The target is an SRPBCC domain-containing protein from Streptomyces: MAVLQLLIRLPRPMGQVWPSLSTAEGLAAWLTPVDVLQPRLDGMVTLGELGTGRVTAWDVDRIAEYTVAGGGRLRFHLEPDGESGTLLRFTLDTDDSDDSDDESATEQRWSSRFDRLTELLAE

The starting design is a 73-residue minibinder: GYYDSYQDGNLFFAYFYADDLEEAEEGEAEALRVFLAAARQLEPGTIAYLTILAYDEDEDSYYRVNRFRYKAQ

Here is the predicted structure of the unmutated complex.
């Protein structure tokens, strides 16, 4: 129900971050196994435990948005952070009100996922 | 509008108080810039929040327009 917005600073330029958000292998490394990802607007996507749905925004190196049943709308928006880094704005919008997760637990879960992404990109 | 912030333990709170929704939307980018400049200096592990608020004259109170969370590294 609530809209969650997280800001993550990543130590790689946008083009080096983008594959982690836009490919099945990239997402599986930090988020969840991905069975299907058609990397284009209105492509099919299956994000493991987060659910199945469609790509609802796609702007190479800048925006990937996945809208999946159960998981909601997941938007990854990249901006430059100096010459060598990226600011990731993550938006989670869950319009289903099933209340299975409270806001604090959801924030912690996504924070842990983004810690994994940050560690992956720092290697 | 005006920007205020304080720290309570490992939590850092920042607020941008806008006079109305238009000012909140127009001022968000600068509020974020100020917020991130301060947040970059926080001890690793500190959780920082920026809340964008707009004044509602009918309710004589502020409501949340947007909220951002950042973990210092």
């Amino acid at each position: 129900m609530a809209v969650l917005q997280l800001l993550i600073r990543l130590p790689r330029p946008m083009g080096q971050v983008w594959p982690s958000l836009s490919t099945a292998e990239g997402l599986a490394a930090w988020l969840t196994p991905v069975d299907v990802l058609q990397p284009r607007l209105d492509g099919m996507v299956t994000l493991g435990e987060l659910g199945t749905g469609r790509v609802t925004a796609w702007d190479v190196d800048r925006i990937a948005e996945y809208t999946v049943a159960g998981g909601g709308r997941l938007r990854f928006h990249l901006e430059p952070d100096g010459e060598s880094g990226t600011l990731l704005r993550f938006t989670l919008d869950t319009d289903d009100s099933d209340d299975s997760d409270d806001e604090s637990a959801t924030e912690q879960r996504w924070s842990s996922r983004f810690d994994r992404l940050t560690e992956l990109l720092a290697e | 509008g005006y920007y205020d912030s304080y720290q309570d333990g490992n939590l850092f709170f920042a607020y941008f108080y806008a006079d109305d929704l238009e000012e909140a939307e127009e001022g968000e980018a600068e509020a974020l810039r100020v917020f991130l400049a301060a947040a970059r200096q926080l001890e690793p592990g500190t959780i920082a929040y920026l809340t964008i608020l707009a004044y509602d004259e009918d309710e004589d109170s502020y409501y949340r327009v947007n909220r951002f969370r950042y973990k210092a590294q």

The target site combines strand residues (Gln5, Leu6, Leu7, Arg9, Asp81, Leu87 and Arg89) with a polar helical surface that includes Glu103, Glu107, Ser111 and Asp115. The binder pairs its fourth strand with the target through backbone hydrogen bonds, with further contacts from its first helix and third strand.

All structures and outcomes here come from computational prediction, not measurement. Each mutant is compared with the reference, the best design so far.

## Mutant 1: Q73K

Q73K brings a large predicted loss. Gln73, at the binder's C-terminus, hydrogen-bonds to the backbone of target Arg9. The neutral amide may suit this spot better than a charged lysine, but the mutant cannot be placed reliably on the target, so its contacts are unknown.

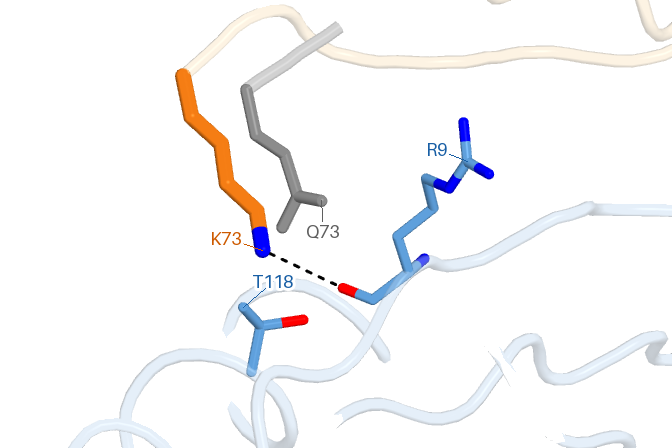
Q73K beside target Arg9 and Thr118, with the old side chain gray, the new one orange and target residues blue. Only one of the repeated predictions is pictured each time, with dashes for its possible hydrogen bonds; the text counts only contacts that most of the models share.

## Mutant 2: R40A

R40A leaves predicted binding about the same. Arg40, in the binder's first helix, forms a salt bridge with target Asp81 but also lies against the like-charged target Arg9. Alanine only grazes Arg9, so losing an attraction and a repulsion together may balance out. Elsewhere, binder Arg67 loses its salt bridges and binder Arg69 its hydrogen bond to target Ser111. The edit is not kept.

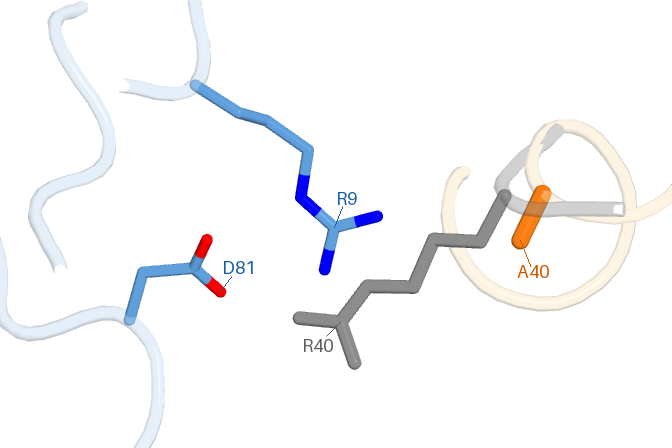
R40A with target Arg9 and Asp81.

## Mutant 3: Y49N

The Y49N mutant is predicted to bind more weakly. From the binder's third strand, Tyr49 hydrogen-bonds to target Glu107. Asparagine is also polar but probably too short to reach that carboxylate, although the modelled complex is too uncertain to confirm this.

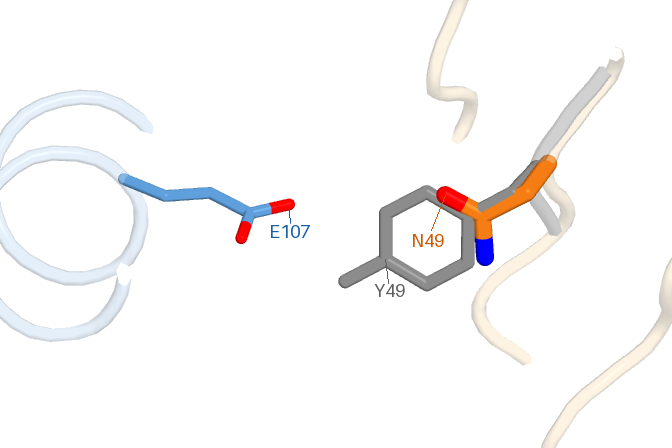
Y49N with target Glu107.

## Mutant 4: Y70W

With Y70W, the result is a predicted loss. Tyr70, on the binder's fourth strand, rests against target Leu7 and Arg9. No dependable arrangement emerges for the mutant, and the larger indole may not fit the space available.

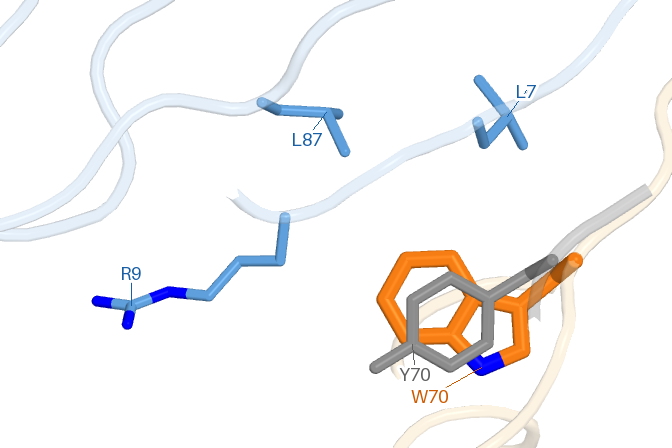
Y70W among target Leu7, Arg9 and Leu87.

## Mutant 5: E28Y

E28Y weakens predicted binding. Glu28, in the binder's first helix, makes only marginal contact with target Arg89. Its negative charge may still complement the arginine in a way that neutral tyrosine cannot, but the mutant's placement is unresolved.

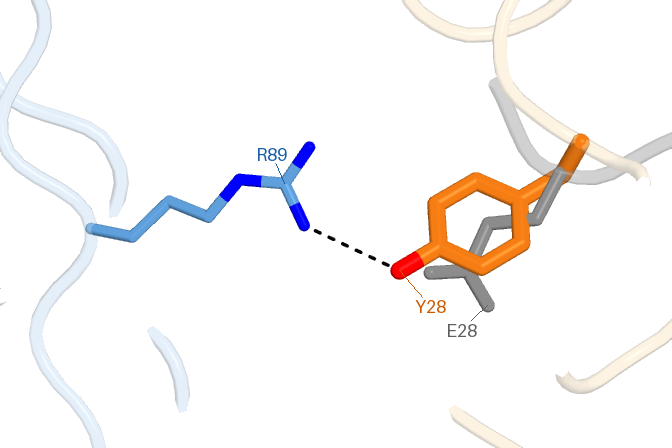
E28Y near target Arg89.

## Mutant 6: R67L

The R67L mutant is predicted to bind far more weakly. Arg67, on the binder's fourth strand, forms salt bridges with target Glu103 and Glu107, while leucine yields no trustworthy complex. Mutant 2 loses those bridges without penalty, so the cause may instead be the general loss of positive charge, or a hydrophobic group beside an acidic surface.

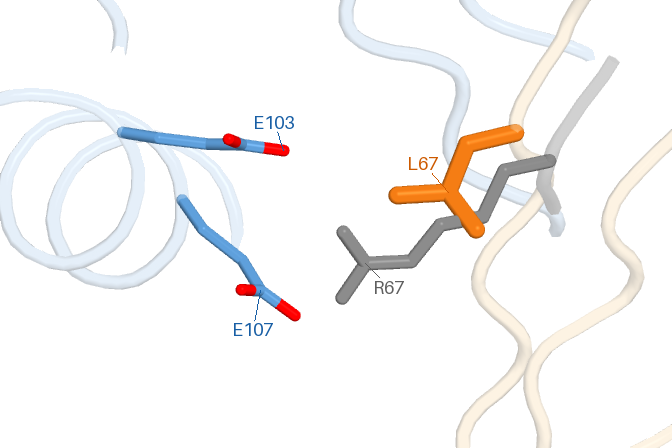
R67L with target Glu103 and Glu107.

## Mutant 7: L53F

L53F makes no appreciable predicted difference and is set aside. Neither side chain at this position in the binder's third strand consistently meets the target. Binder Arg67 again loses both salt bridges, further suggesting that these particular pairings are dispensable.

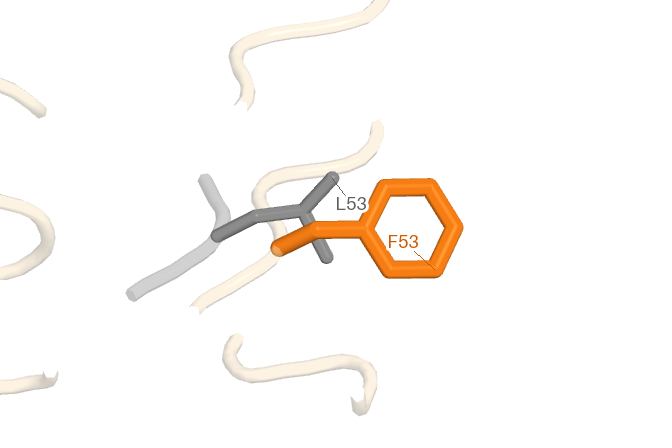
L53F, with no target residue close enough to draw.

## Mutant 8: A14L

A14L gives a predicted gain, and this mutant becomes the reference. Position 14 lies in the binder's second strand, where neither alanine nor leucine keeps contact with the target. The contacts do not explain the gain, though better packing within the binder is one possibility.

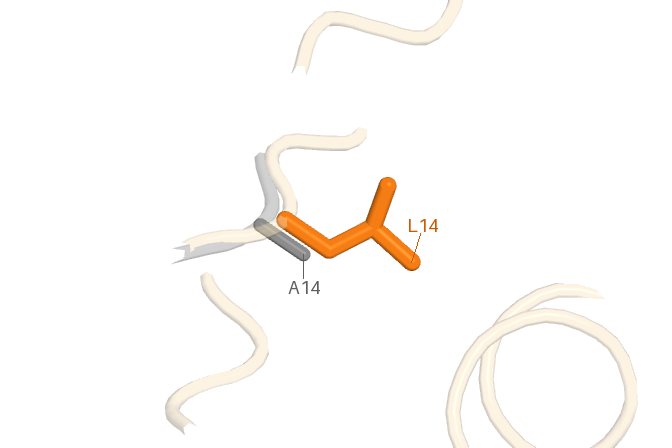
A14L, with no target residue near enough to show.

## Mutant 9: Q73K

Repeated on the Leu14 reference, Q73K produces a predicted loss. Here binder Gln73 only brushes target Arg9, whereas lysine lies against that residue and hydrogen-bonds to its backbone. The added contacts leave the loss unexplained, and they show that a busier interface need not be a better one.

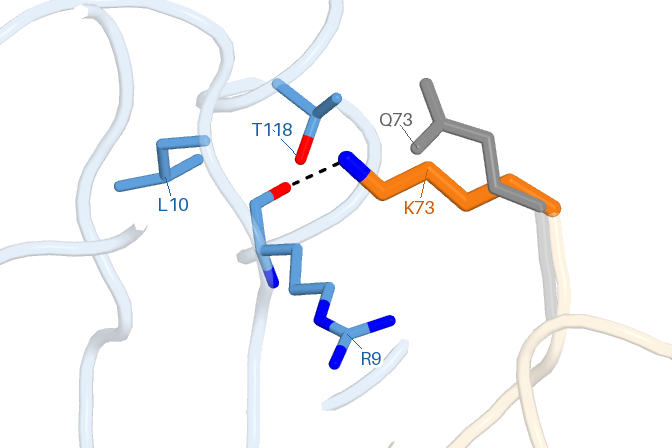
Q73K with target Arg9, Leu10 and Thr118.

## Mutant 10: E28Y

On the same reference, E28Y causes a large predicted loss. Binder Glu28 now forms a salt bridge with target Arg89, which tyrosine cannot reproduce, and the mutant has no well-defined binding position. A closer charge pairing in the reference could explain why the penalty exceeds that in mutant 5.

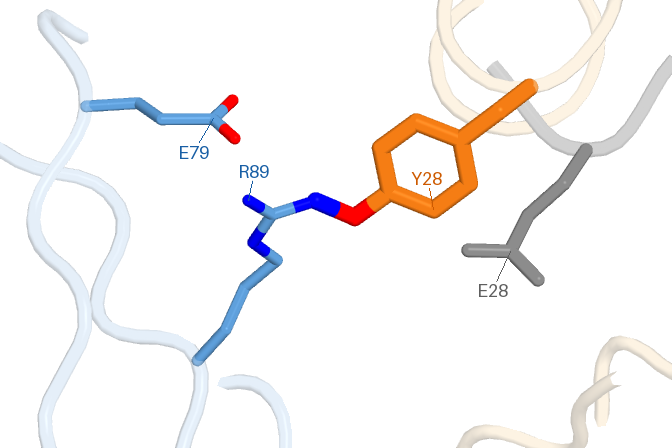
E28Y with target Glu79 and Arg89.

## Mutant 11: R69T

Predicted binding is essentially unchanged by R69T, and the reference stands. Arg69, on the binder's fourth strand, makes backbone hydrogen bonds with target Gln5 and Leu7 and touches Leu6. Threonine, which suits strands, preserves all of these. The salt bridge to target Glu107 becomes a hydrogen bond, the bond to target Ser111 disappears, and binder Arg67 loses its bridge to Glu107. The backbone pairing appears to matter more here than the charge.

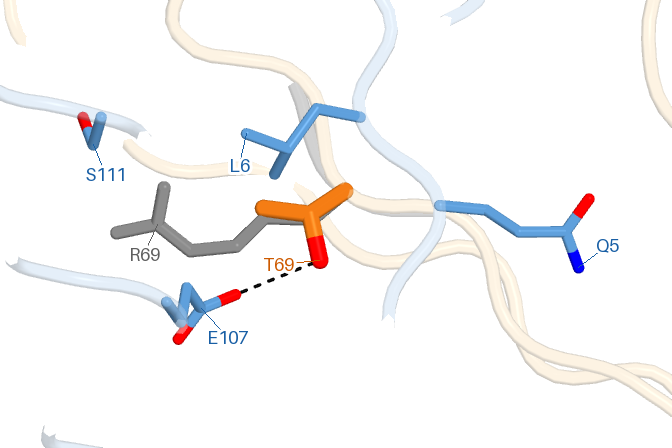
R69T with target Gln5, Leu6, Glu107 and Ser111.

## Mutant 12: Y70L

The Y70L mutant is predicted to bind more tightly, so the edit joins A14L in the reference. Binder Tyr70 contacts both Leu7 and Arg9 of the target, while leucine retains only Leu7. Taken with the tryptophan result, this suggests that a smaller aliphatic side chain fits against the target leucine better than an aromatic ring does.

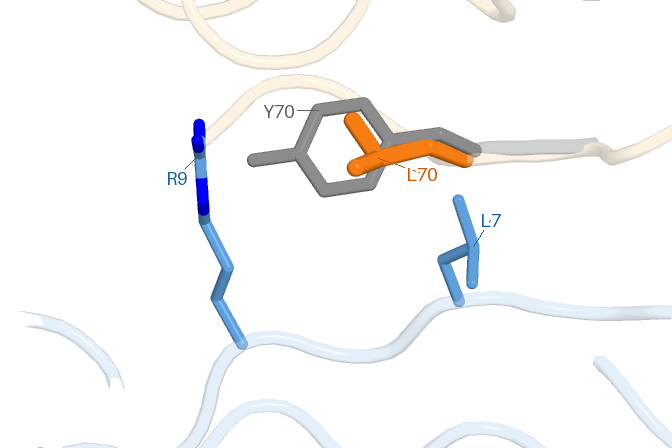
Y70L beside target Leu7 and Arg9.

## Mutant 13: F35A

A large predicted loss follows from F35A. Phe35 extends from the binder's first helix onto target Leu7, and with alanine the complex becomes uncertain. A methyl group probably leaves a gap in the hydrophobic cover over Leu7, and it may also support the binder's fold less well.

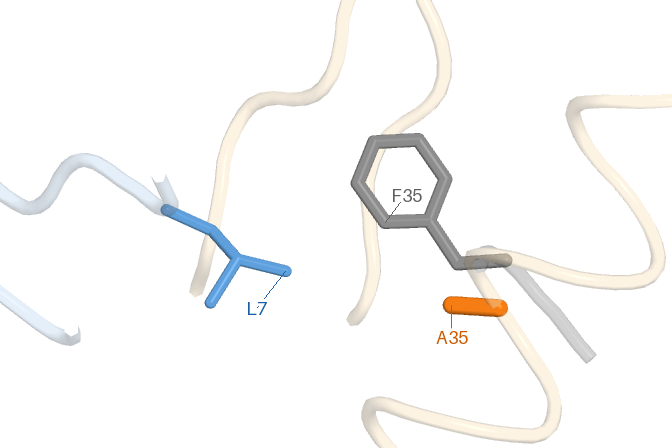
F35A with target Leu7.

## Mutant 14: L21E

L21E is neutral in the prediction and is not carried forward. Neither residue at this position in the binder's first helix has a lasting contact with the target, which may be why so large a chemical change is tolerated.

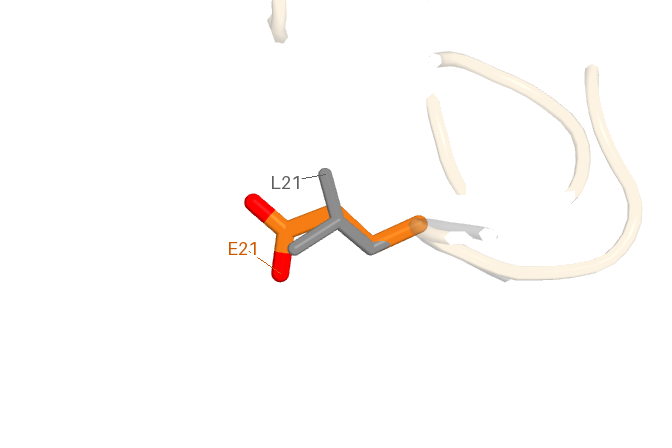
L21E, with no target residue within drawing range.

## Mutant 15: N66A

N66A has little predicted effect, so the reference keeps asparagine. Asn66, on the binder's fourth strand, hydrogen-bonds to target Gln5, which alanine scarcely reaches. The bond seems to add little, perhaps because water can satisfy these polar groups equally well.

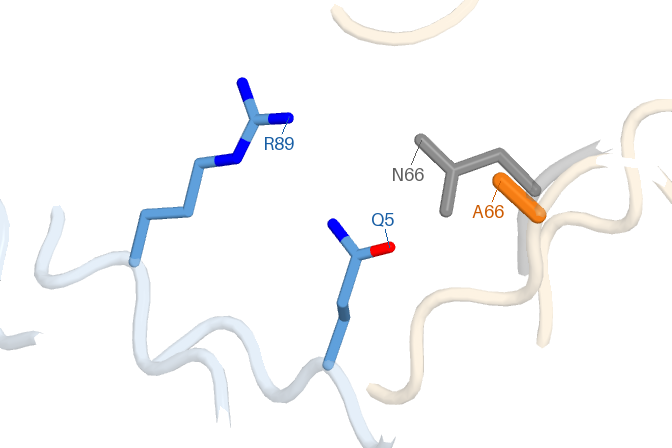
N66A with target Gln5 and Arg89.

## Mutant 16: L36R and L70I

Together, L36R and L70I are predicted to weaken binding greatly. Leu36, in the binder's first helix, sits against target Arg9 and Leu87 and hydrogen-bonds to Arg9 through its backbone, while binder Leu70 meets target Leu7. The mutant's own contacts cannot be established. Arginine could repel target Arg9, and the β-branched isoleucine could fit Leu7 poorly, but the two effects cannot be separated.

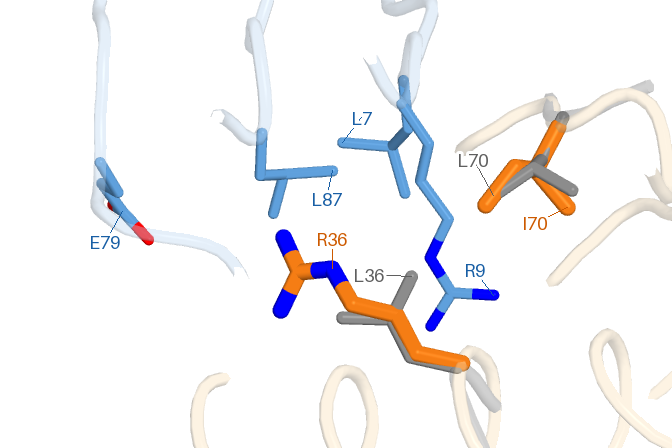
L36R and L70I laid onto the reference's pose, with target Leu7, Arg9, Glu79 and Leu87.

## Mutant 17: F68Y

The F68Y mutant is predicted to bind about as tightly as the reference and is not adopted. Phe68, on the binder's fourth strand, lies against target Gln5, Leu7 and Arg89. Tyrosine keeps the packing with Gln5 and Leu7 and hydrogen-bonds to Gln5 and Arg89. The new bonds may only repay the cost of removing water from the hydroxyl.

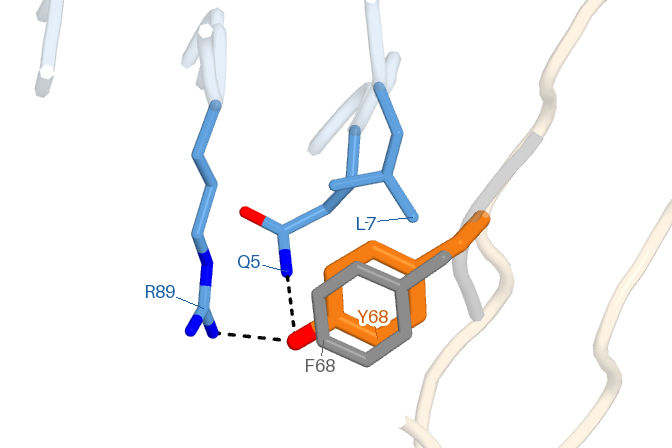
F68Y among target Gln5, Leu7 and Arg89.

## Mutant 18: F13Y and K71D

Combining F13Y and K71D yields a predicted gain, and both edits are kept. Position 13, in the binder's second strand, has no persistent target contact before or after. On its fourth strand, Lys71 forms a salt bridge with target Asp115, whereas Asp71 hydrogen-bonds to target Ser111 and sits near the like-charged Asp115. This exchange does not obviously explain the gain, and neither edit can be credited alone.

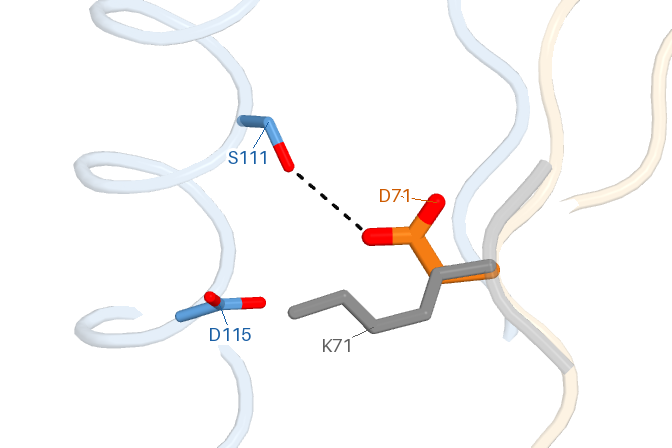
K71D with target Ser111 and Asp115.

## The final design and what the target favors

The best design is mutant 18, which carries F13Y, A14L, Y70L and K71D. Its interface is modelled with confidence, and it is predicted to bind far more tightly than the starting design.

Its sequence is: GYYDSYQDGNLFYLYFYADDLEEAEEGEAEALRVFLAAARQLEPGTIAYLTILAYDEDEDSYYRVNRFRLDAQ

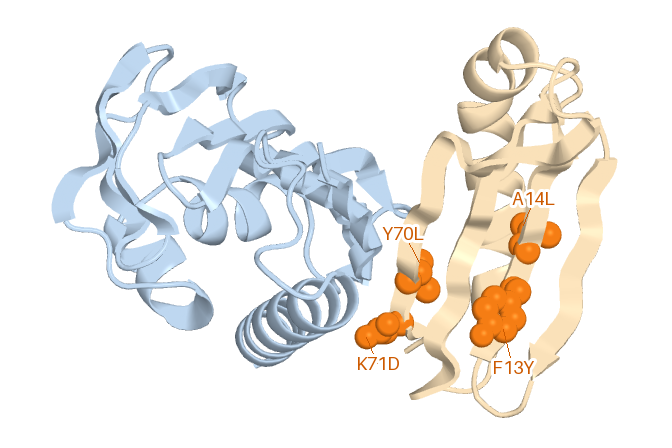
The whole final complex, with the target pale blue, the binder pale orange and side chains that differ from the start as orange spheres.

The predictions favor a binder that pairs its backbone at position 69 with target Gln5 and Leu7 and surrounds Leu7 with hydrophobic side chains. In the binder, that means a large nonpolar residue such as Phe35, leucine in preference to tyrosine or tryptophan at 70, and either phenylalanine or tyrosine at 68. Leu14 is favored despite lacking target contact, as are Tyr13 and Asp71 taken together.

Around this center, the predictions favor an acid at binder position 28 facing target Arg89, a long hydrogen-bond donor such as binder Tyr49 facing target Glu107, and retention of binder Arg67 and Gln73. Binder positions 21, 40, 53, 66 and 69 tolerate the replacements tried. The changes to avoid are shrinking 35 or 49, placing tyrosine at 28, leucine at 67, tryptophan at 70 or lysine at 73, and combining arginine at 36 with isoleucine at 70.